Nanobody variants against ribonuclease VapC

The target is ribonuclease VapC from Alphaproteobacteria.

Target sequence: MIVDTNVLVRAWSGDDERQALQARSQITAAERVFVSNTALCEFVWVARQIYRQKRVDIAQAIRLLIADERIIVDRPAIEEGLAFLDAGGDFADGVIEFEGRKLGGDTFVTFDKRAASIIRAKGRECVLLSAD

Starting nanobody, numbered sequentially along the chain: EVQLVESGGGLVQPGRSLTLSCAASGSISDSYLVGWYRQAPGKQRELVAAIWDDMIYYADSVKGRFTISRDNAKNSIYLQMNSLRPEDTALYYCARDAEPMSDKYYWGQGTQVTVSS

Predicted structure:
């Protein structure tokens, strides 16, 4: 079973009782649940923007999700996203940087000072661009 | 820059309906979060309803009574408000994120909805 972002949001939030029941029932019944990097990045953004959740609470929700052996993710990518959340950064930047490295890239290029700081602290190559 | 202009507010009796409209000067495509927020006197601004992609979100206090919709061809966002209550009295704002998946928003000026006997 492959889940999209809305299924994750409904199962997690429970704010629509009928859709939450459907989403949770499908996830509970499945032998394996595949969650893409894209779906998790979108989930984090929705949780922050619509549900106003703190980084620490979102990171805990993801850790609980991936602790279930039936939940199949690109674990190294998700661990980089979690590291960004823990450092006060954006989950998606960690995933993007990892995906680029997996393809053979070696230098992260960003306008985001926080993202650049996090990558450099890990000893990785980063170019910080200026809006000016 | 996107300008957002709300309309359709007014004074109505409890139990009646209103439709709010928001005209955007730019795109409101599926990649943008668009929504309606409200602020009552002495309270913080709160989310009423939002659309992102095909996902629709409602505050608990309005579920079953309010319906948000989007018309991409007209660059317009609507809020159908049924069974209005005095507690729905507020200044209603239309909003769109500044860029897809952004922390910054464009806001309208607001339209007043007053529900009173």
């Amino acid at each position: 079973m492959i889940v999209d972002t809305n299924v994750l949001v409904r199962a997690w939030s429970g704010d629509d009782e009928r859709q939450a029941l459907q989403a949770r029932s499908q996830i509970t019944a499945a032998e394996r649940v595949f969650v893409s990097n894209t779906a998790l990045c979108e989930f984090v953004w929705v949780a922050r923007q619509i549900y106003r959740q703190k980084r620490v609470d979102i990171a805990q929700a993801i850790r609980l999700l991936i602790a279930d052996e039936r939940i199949i993710v690109d674990r190294p990518a998700i661990e980089e996203g979690l590291a960004f959340l823990d450092a006060g950064g954006d989950f998606a930047d960690g995933v993007i940087e990892f995906e680029g490295r997996k393809l053979g890239g070696d230098t992260f290029v960003t306008f985001d000072k926080r993202a650049a700081s996090i990558i450099r602290a890990k000893g990785r190559e980063c170019v910080l661009l200026s809006a000016d | 820059e996107v300008q957002l202009v709300e309309s359709g507010g007014g004074l109505v009796q409890p139990g009646r309906s209103l439709t709010l409209s928001c005209a955007a000067s730019g795109s409101i495509s599926d990649s943008y979060l668009v929504g309606w927020y409200r602020q009552a006197p002495g309270k913080q601004r709160e989310l009423v309803a939002a659309i992102w992609d095909d996902m629709i979100y409602y505050a608990d206090s309005v579920k079953g009574r309010f319906t948000i919709s989007r018309d991409n061809a007209k660059n317009s966002i609507y809020l159908q408000m049924n069974s209005l209550r005095p507690e729905d009295t507020a200044l209603y704002y239309c909003a769109r994120d500044a860029e897809p998946m952004s922390d910054k928003y464009y806001w309208g000026q607001g339209t007043q909805v007053t529900v009173s006997s």

All structures here are computed, and every effect on binding is a prediction drawn from them, not a measurement.

The first step is I56L, in the nanobody's CDR2, and it is predicted to strengthen binding. Both isoleucine and leucine make a backbone hydrogen bond to target R10, so the contacts do not explain the gain. L56 is carried forward.

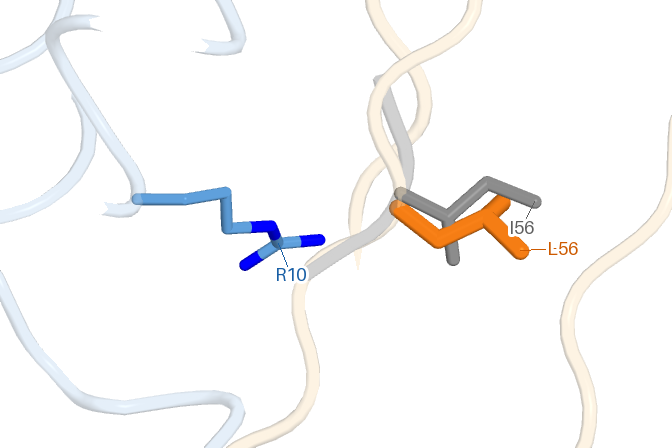
I56L beside target R10, with the old side chain in gray, the new one in orange and the target in blue. In every panel, a dashed line is a polar contact in that particular model; the text goes by what most predictions agree on, which may be fewer bonds.

The next step pairs D54S with M55L in CDR2 and comes out ahead in the prediction. Binder D54 sits near the like charge of target D4, whereas the neutral serine hydrogen-bonds to target N6. At position 55, methionine lies against target N6, V9 and V46, and leucine against V9 and R10. Relief of charge repulsion and the shifted packing may both help, but this step cannot separate them. Both mutations are kept.

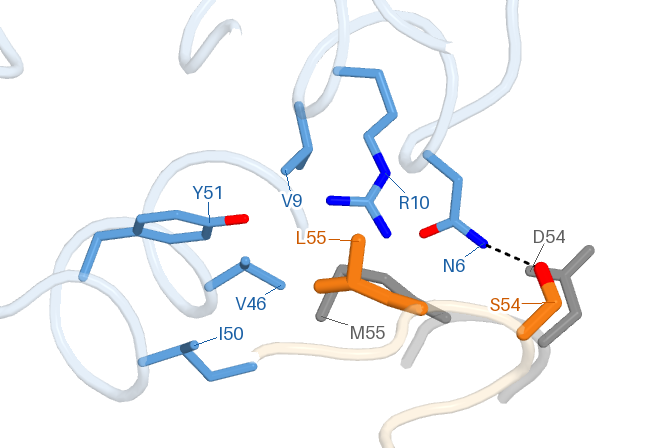
D54S and M55L with target N6, V9, R10, V46, I50 and Y51.

Y57N, also in CDR2, is computed to be strongly unfavorable. The tyrosine rests on target I50 and Y51, while the asparagine variant cannot be placed reliably. A short polar side chain is probably a poor substitute for a ring on this hydrophobic patch. Y57 stays.

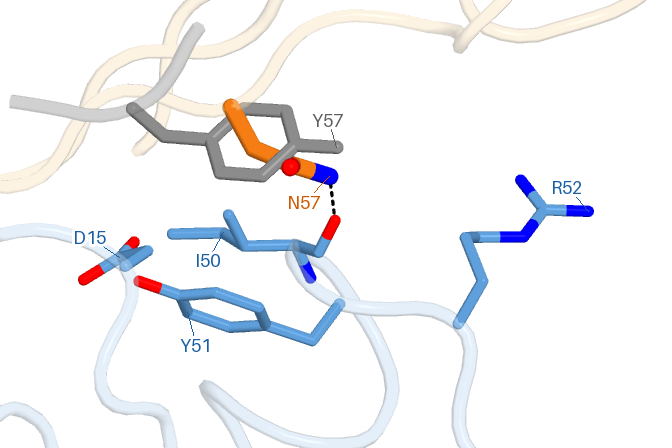
Y57N with target D15, I50, Y51 and R52.

In CDR3, M101I gives a large predicted loss. Methionine packs against target E42 and W45 and makes a backbone hydrogen bond to W45. Isoleucine keeps only the W45 packing, and a new hydrogen bond from binder D103 to target Q49 does not compensate. The shorter, branched side chain may lack the reach this site needs, and it is dropped.

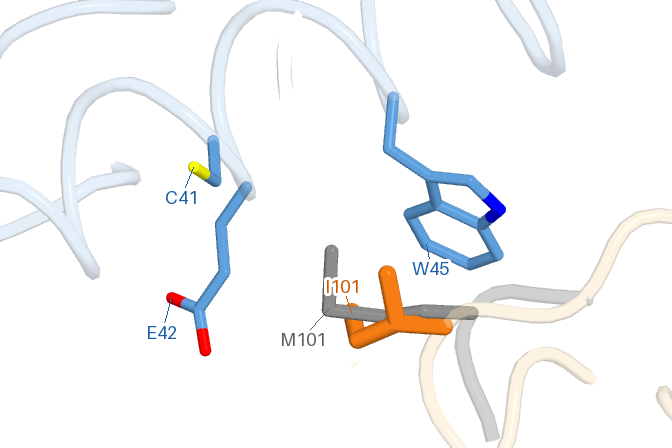
M101I with target C41, E42 and W45.

The CDR2 mutation W52L is expected to make a much weaker binder. Tryptophan spans target T5, E42, W45 and V46, but leucine reaches only W45. The broad indole ring appears to cover helical surface that a smaller aliphatic group cannot, and W52 is retained.

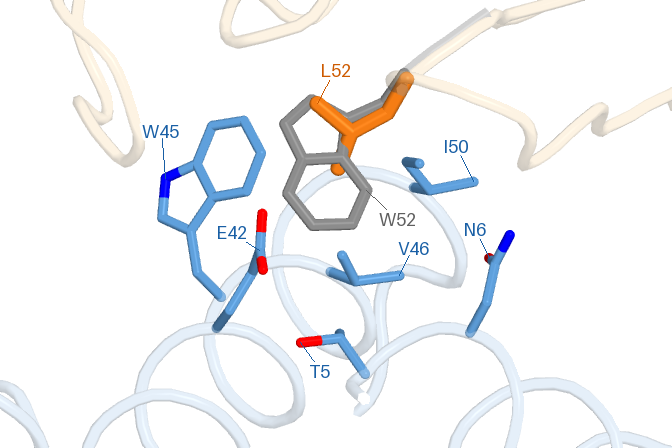
W52L with target T5, N6, E42, W45, V46 and I50.

Back in CDR3, M101V comes out far behind in the prediction. Like isoleucine, valine touches target W45 but gives up the backbone hydrogen bond to it and the packing on E42, while binder D103 again bonds to target Q49. Both replacements branch at the beta carbon, which suggests that hydrophobicity is not enough without a suitable length and shape. M101 remains.

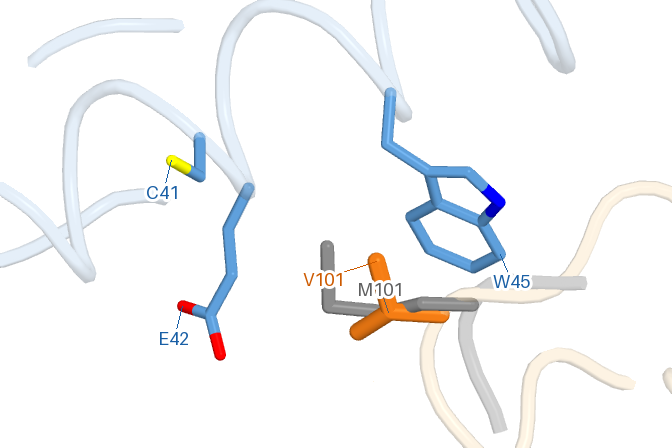
M101V with target C41, E42 and W45.

Combining D53K and Y57H in CDR2 leaves predicted binding about the same. Binder D53 only grazes target N6, whereas lysine forms a salt bridge with target E42. Histidine preserves the tyrosine's packing on target I50 and Y51 and adds a hydrogen bond to target D15. The new polar contacts bring no net benefit, so either both mutations are near neutral or one offsets the other. Neither is adopted.

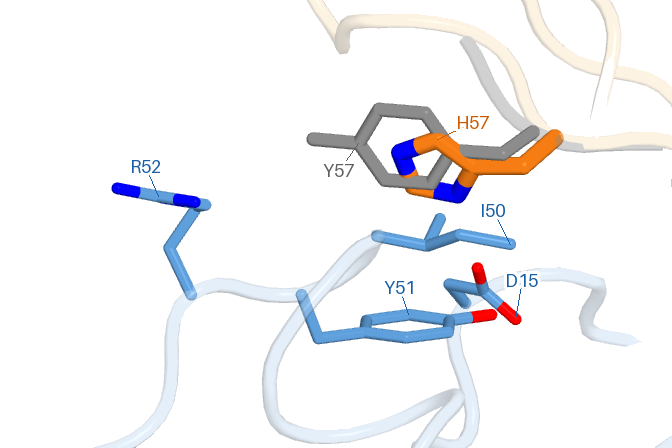
Y57H with target D15, I50, Y51 and R52.

Y57M is predicted to weaken binding sharply. Methionine still touches target I50 and Y51, so the contact partners alone do not account for the loss. A flat, rigid ring may fit this surface better than a flexible chain. The best design so far keeps its tyrosine.

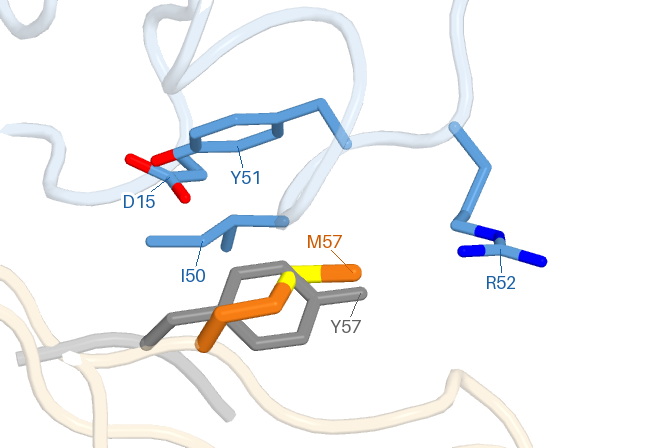
Y57M with target D15, I50, Y51 and R52.

Together, S54D and L55I are computed to be unfavorable. Aspartate retains the hydrogen bond to target N6 but restores a negative charge, and isoleucine lies against target N6 and V9 instead of V9 and R10. Hydrogen bonds also disappear elsewhere, from the binder L56 backbone to target R10 and from framework K63 to the backbone of target D15. Either mutation could be responsible, and both are set aside.

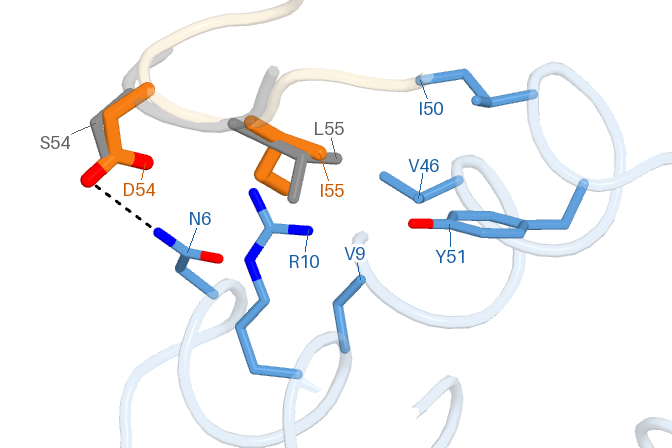
S54D and L55I with target N6, V9, R10, V46, I50 and Y51.

The following step joins L55I to M101F and yields a predicted loss. Isoleucine contacts target N6, V9 and V46 but leaves R10. Phenylalanine reproduces the methionine's packing on target E42 and W45, along with the backbone hydrogen bond to W45. The contacts point toward position 55 as the cause, although a cost from F101 cannot be excluded. The pair is not kept.

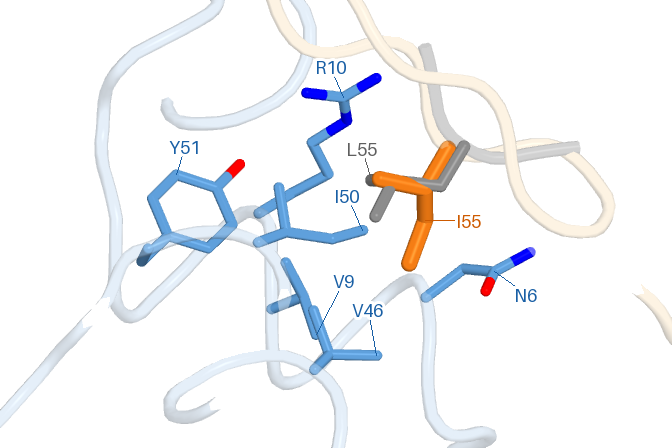
L55I with target N6, V9, R10, V46, I50 and Y51.

With Y57Q, the nanobody is expected to be a far weaker binder. The model gives no dependable placement for this variant, so there are no new contacts to interpret. As with asparagine, an amide probably cannot replace the aromatic ring against target I50 and Y51. Y57 is kept.

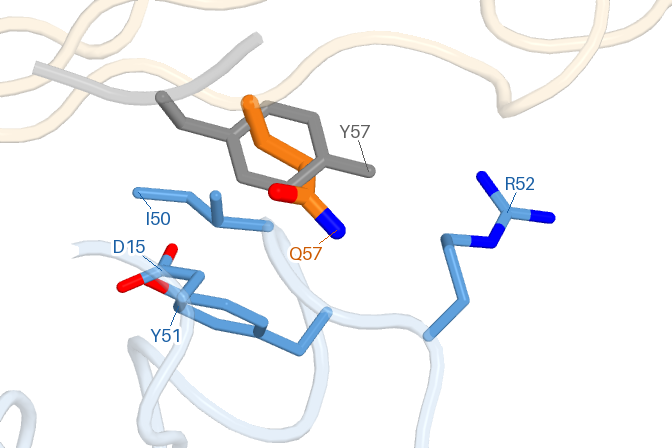
Y57Q with target D15, I50, Y51 and R52.

L33I, in CDR1, comes out behind in the prediction. Isoleucine keeps the leucine's contacts with target W45 and I50 and adds Q49. Binder A50, D97 and M101 also gain packing on target I50, W45 and C41, respectively, but M101 loses its backbone hydrogen bond to W45. That bond, or the geometry that permits it, may matter more than the extra packing. L33 stays.

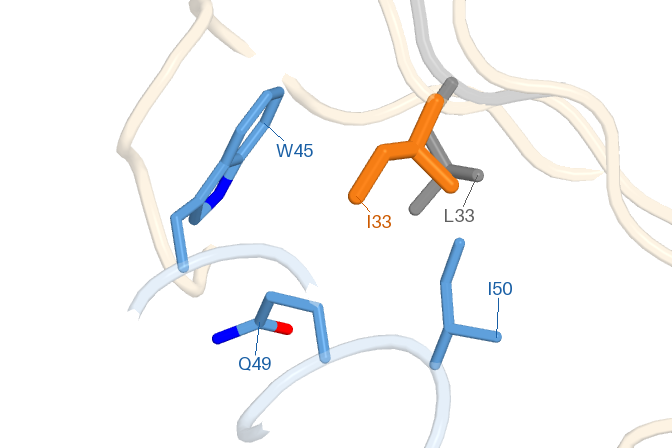
L33I with target W45, Q49 and I50.

D53R in CDR2 is computed to be favorable. Where aspartate hardly reaches target N6, arginine forms a salt bridge with target E42, and binder L55 gains contact with N6. A long, positive side chain plausibly suits the acidic partner. Lysine makes the same bridge without a net gain, which could reflect either its pairing with Y57H or a better fit for arginine. R53 joins the best design so far.

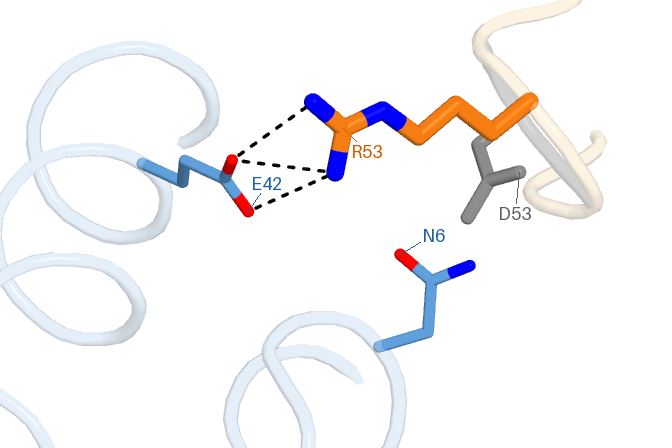
D53R with target N6 and E42.

Changing both CDR1 and CDR2, with L33V and R53N, produces a large predicted loss. Leucine's packing on target W45 and I50 and arginine's bridge to target E42 give way to a complex too uncertain to interpret. Valine is shorter and asparagine is uncharged, so both may contribute. Neither is carried forward.

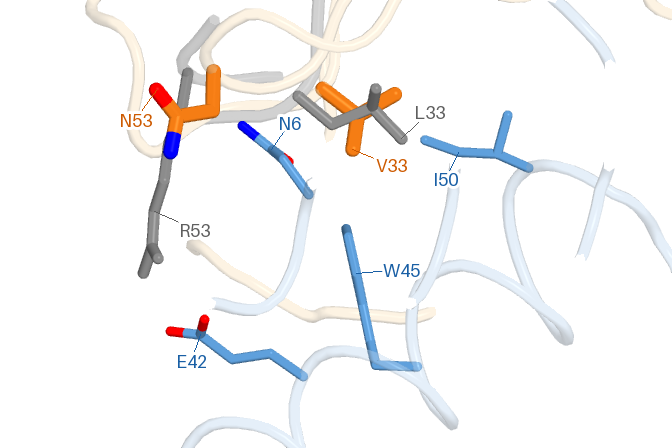
L33V and R53N with target N6, E42, W45 and I50.

On its own, L55I is predicted to weaken binding. Leucine touches target N6, V9 and R10, while isoleucine holds only N6, and binder W52 loses contact with target T5. Every variant carrying I55 loses that position's packing on R10, which suggests that branching close to the backbone fits poorly here. L55 is retained.

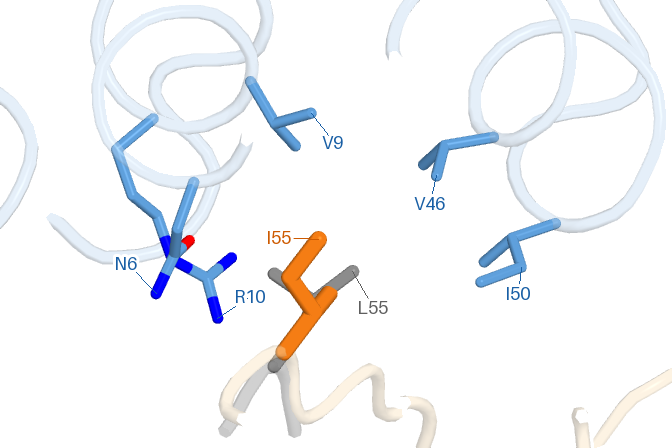
L55I with target N6, V9, R10, V46 and I50.

The best design overall carries D53R, D54S, M55L and I56L. It comes out far ahead of the start in the prediction, and its interface is modelled with confidence.

Final sequence: EVQLVESGGGLVQPGRSLTLSCAASGSISDSYLVGWYRQAPGKQRELVAAIWRSLLYYADSVKGRFTISRDNAKNSIYLQMNSLRPEDTALYYCARDAEPMSDKYYWGQGTQVTVSS

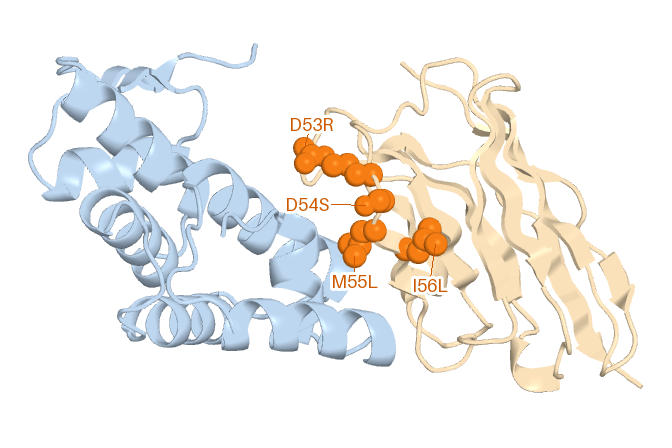
The final complex, with the target in pale blue, the binder in pale orange and the side chains changed by D53R, D54S, M55L and I56L as orange spheres.

The predictions favor a binder that covers the target's helical surface around W45, V46, I50 and Y51 with large hydrophobic side chains. That means tryptophan at binder position 52, leucine at 33 and an aromatic ring at 57, where tyrosine is the best supported and histidine appears tolerated alongside D53K. Position 101 favors methionine, which reaches target E42 and keeps the backbone hydrogen bond to W45, while phenylalanine remains unresolved.

Around this core, the predictions favor arginine at 53 opposite target E42, and the combination of serine at 54 with leucines at 55 and 56 along target N6, V9 and R10. Hydrogen bonds from binder K63, S102 and Y105 to target D15, W45 and Q49, respectively, complete the modelled interface, though these positions are untested. The changes to avoid are a nonaromatic residue at 57, a smaller aliphatic one at 52, beta-branched side chains at 33, 55, 56 and 101, and possibly a negative charge at 54 near target D4.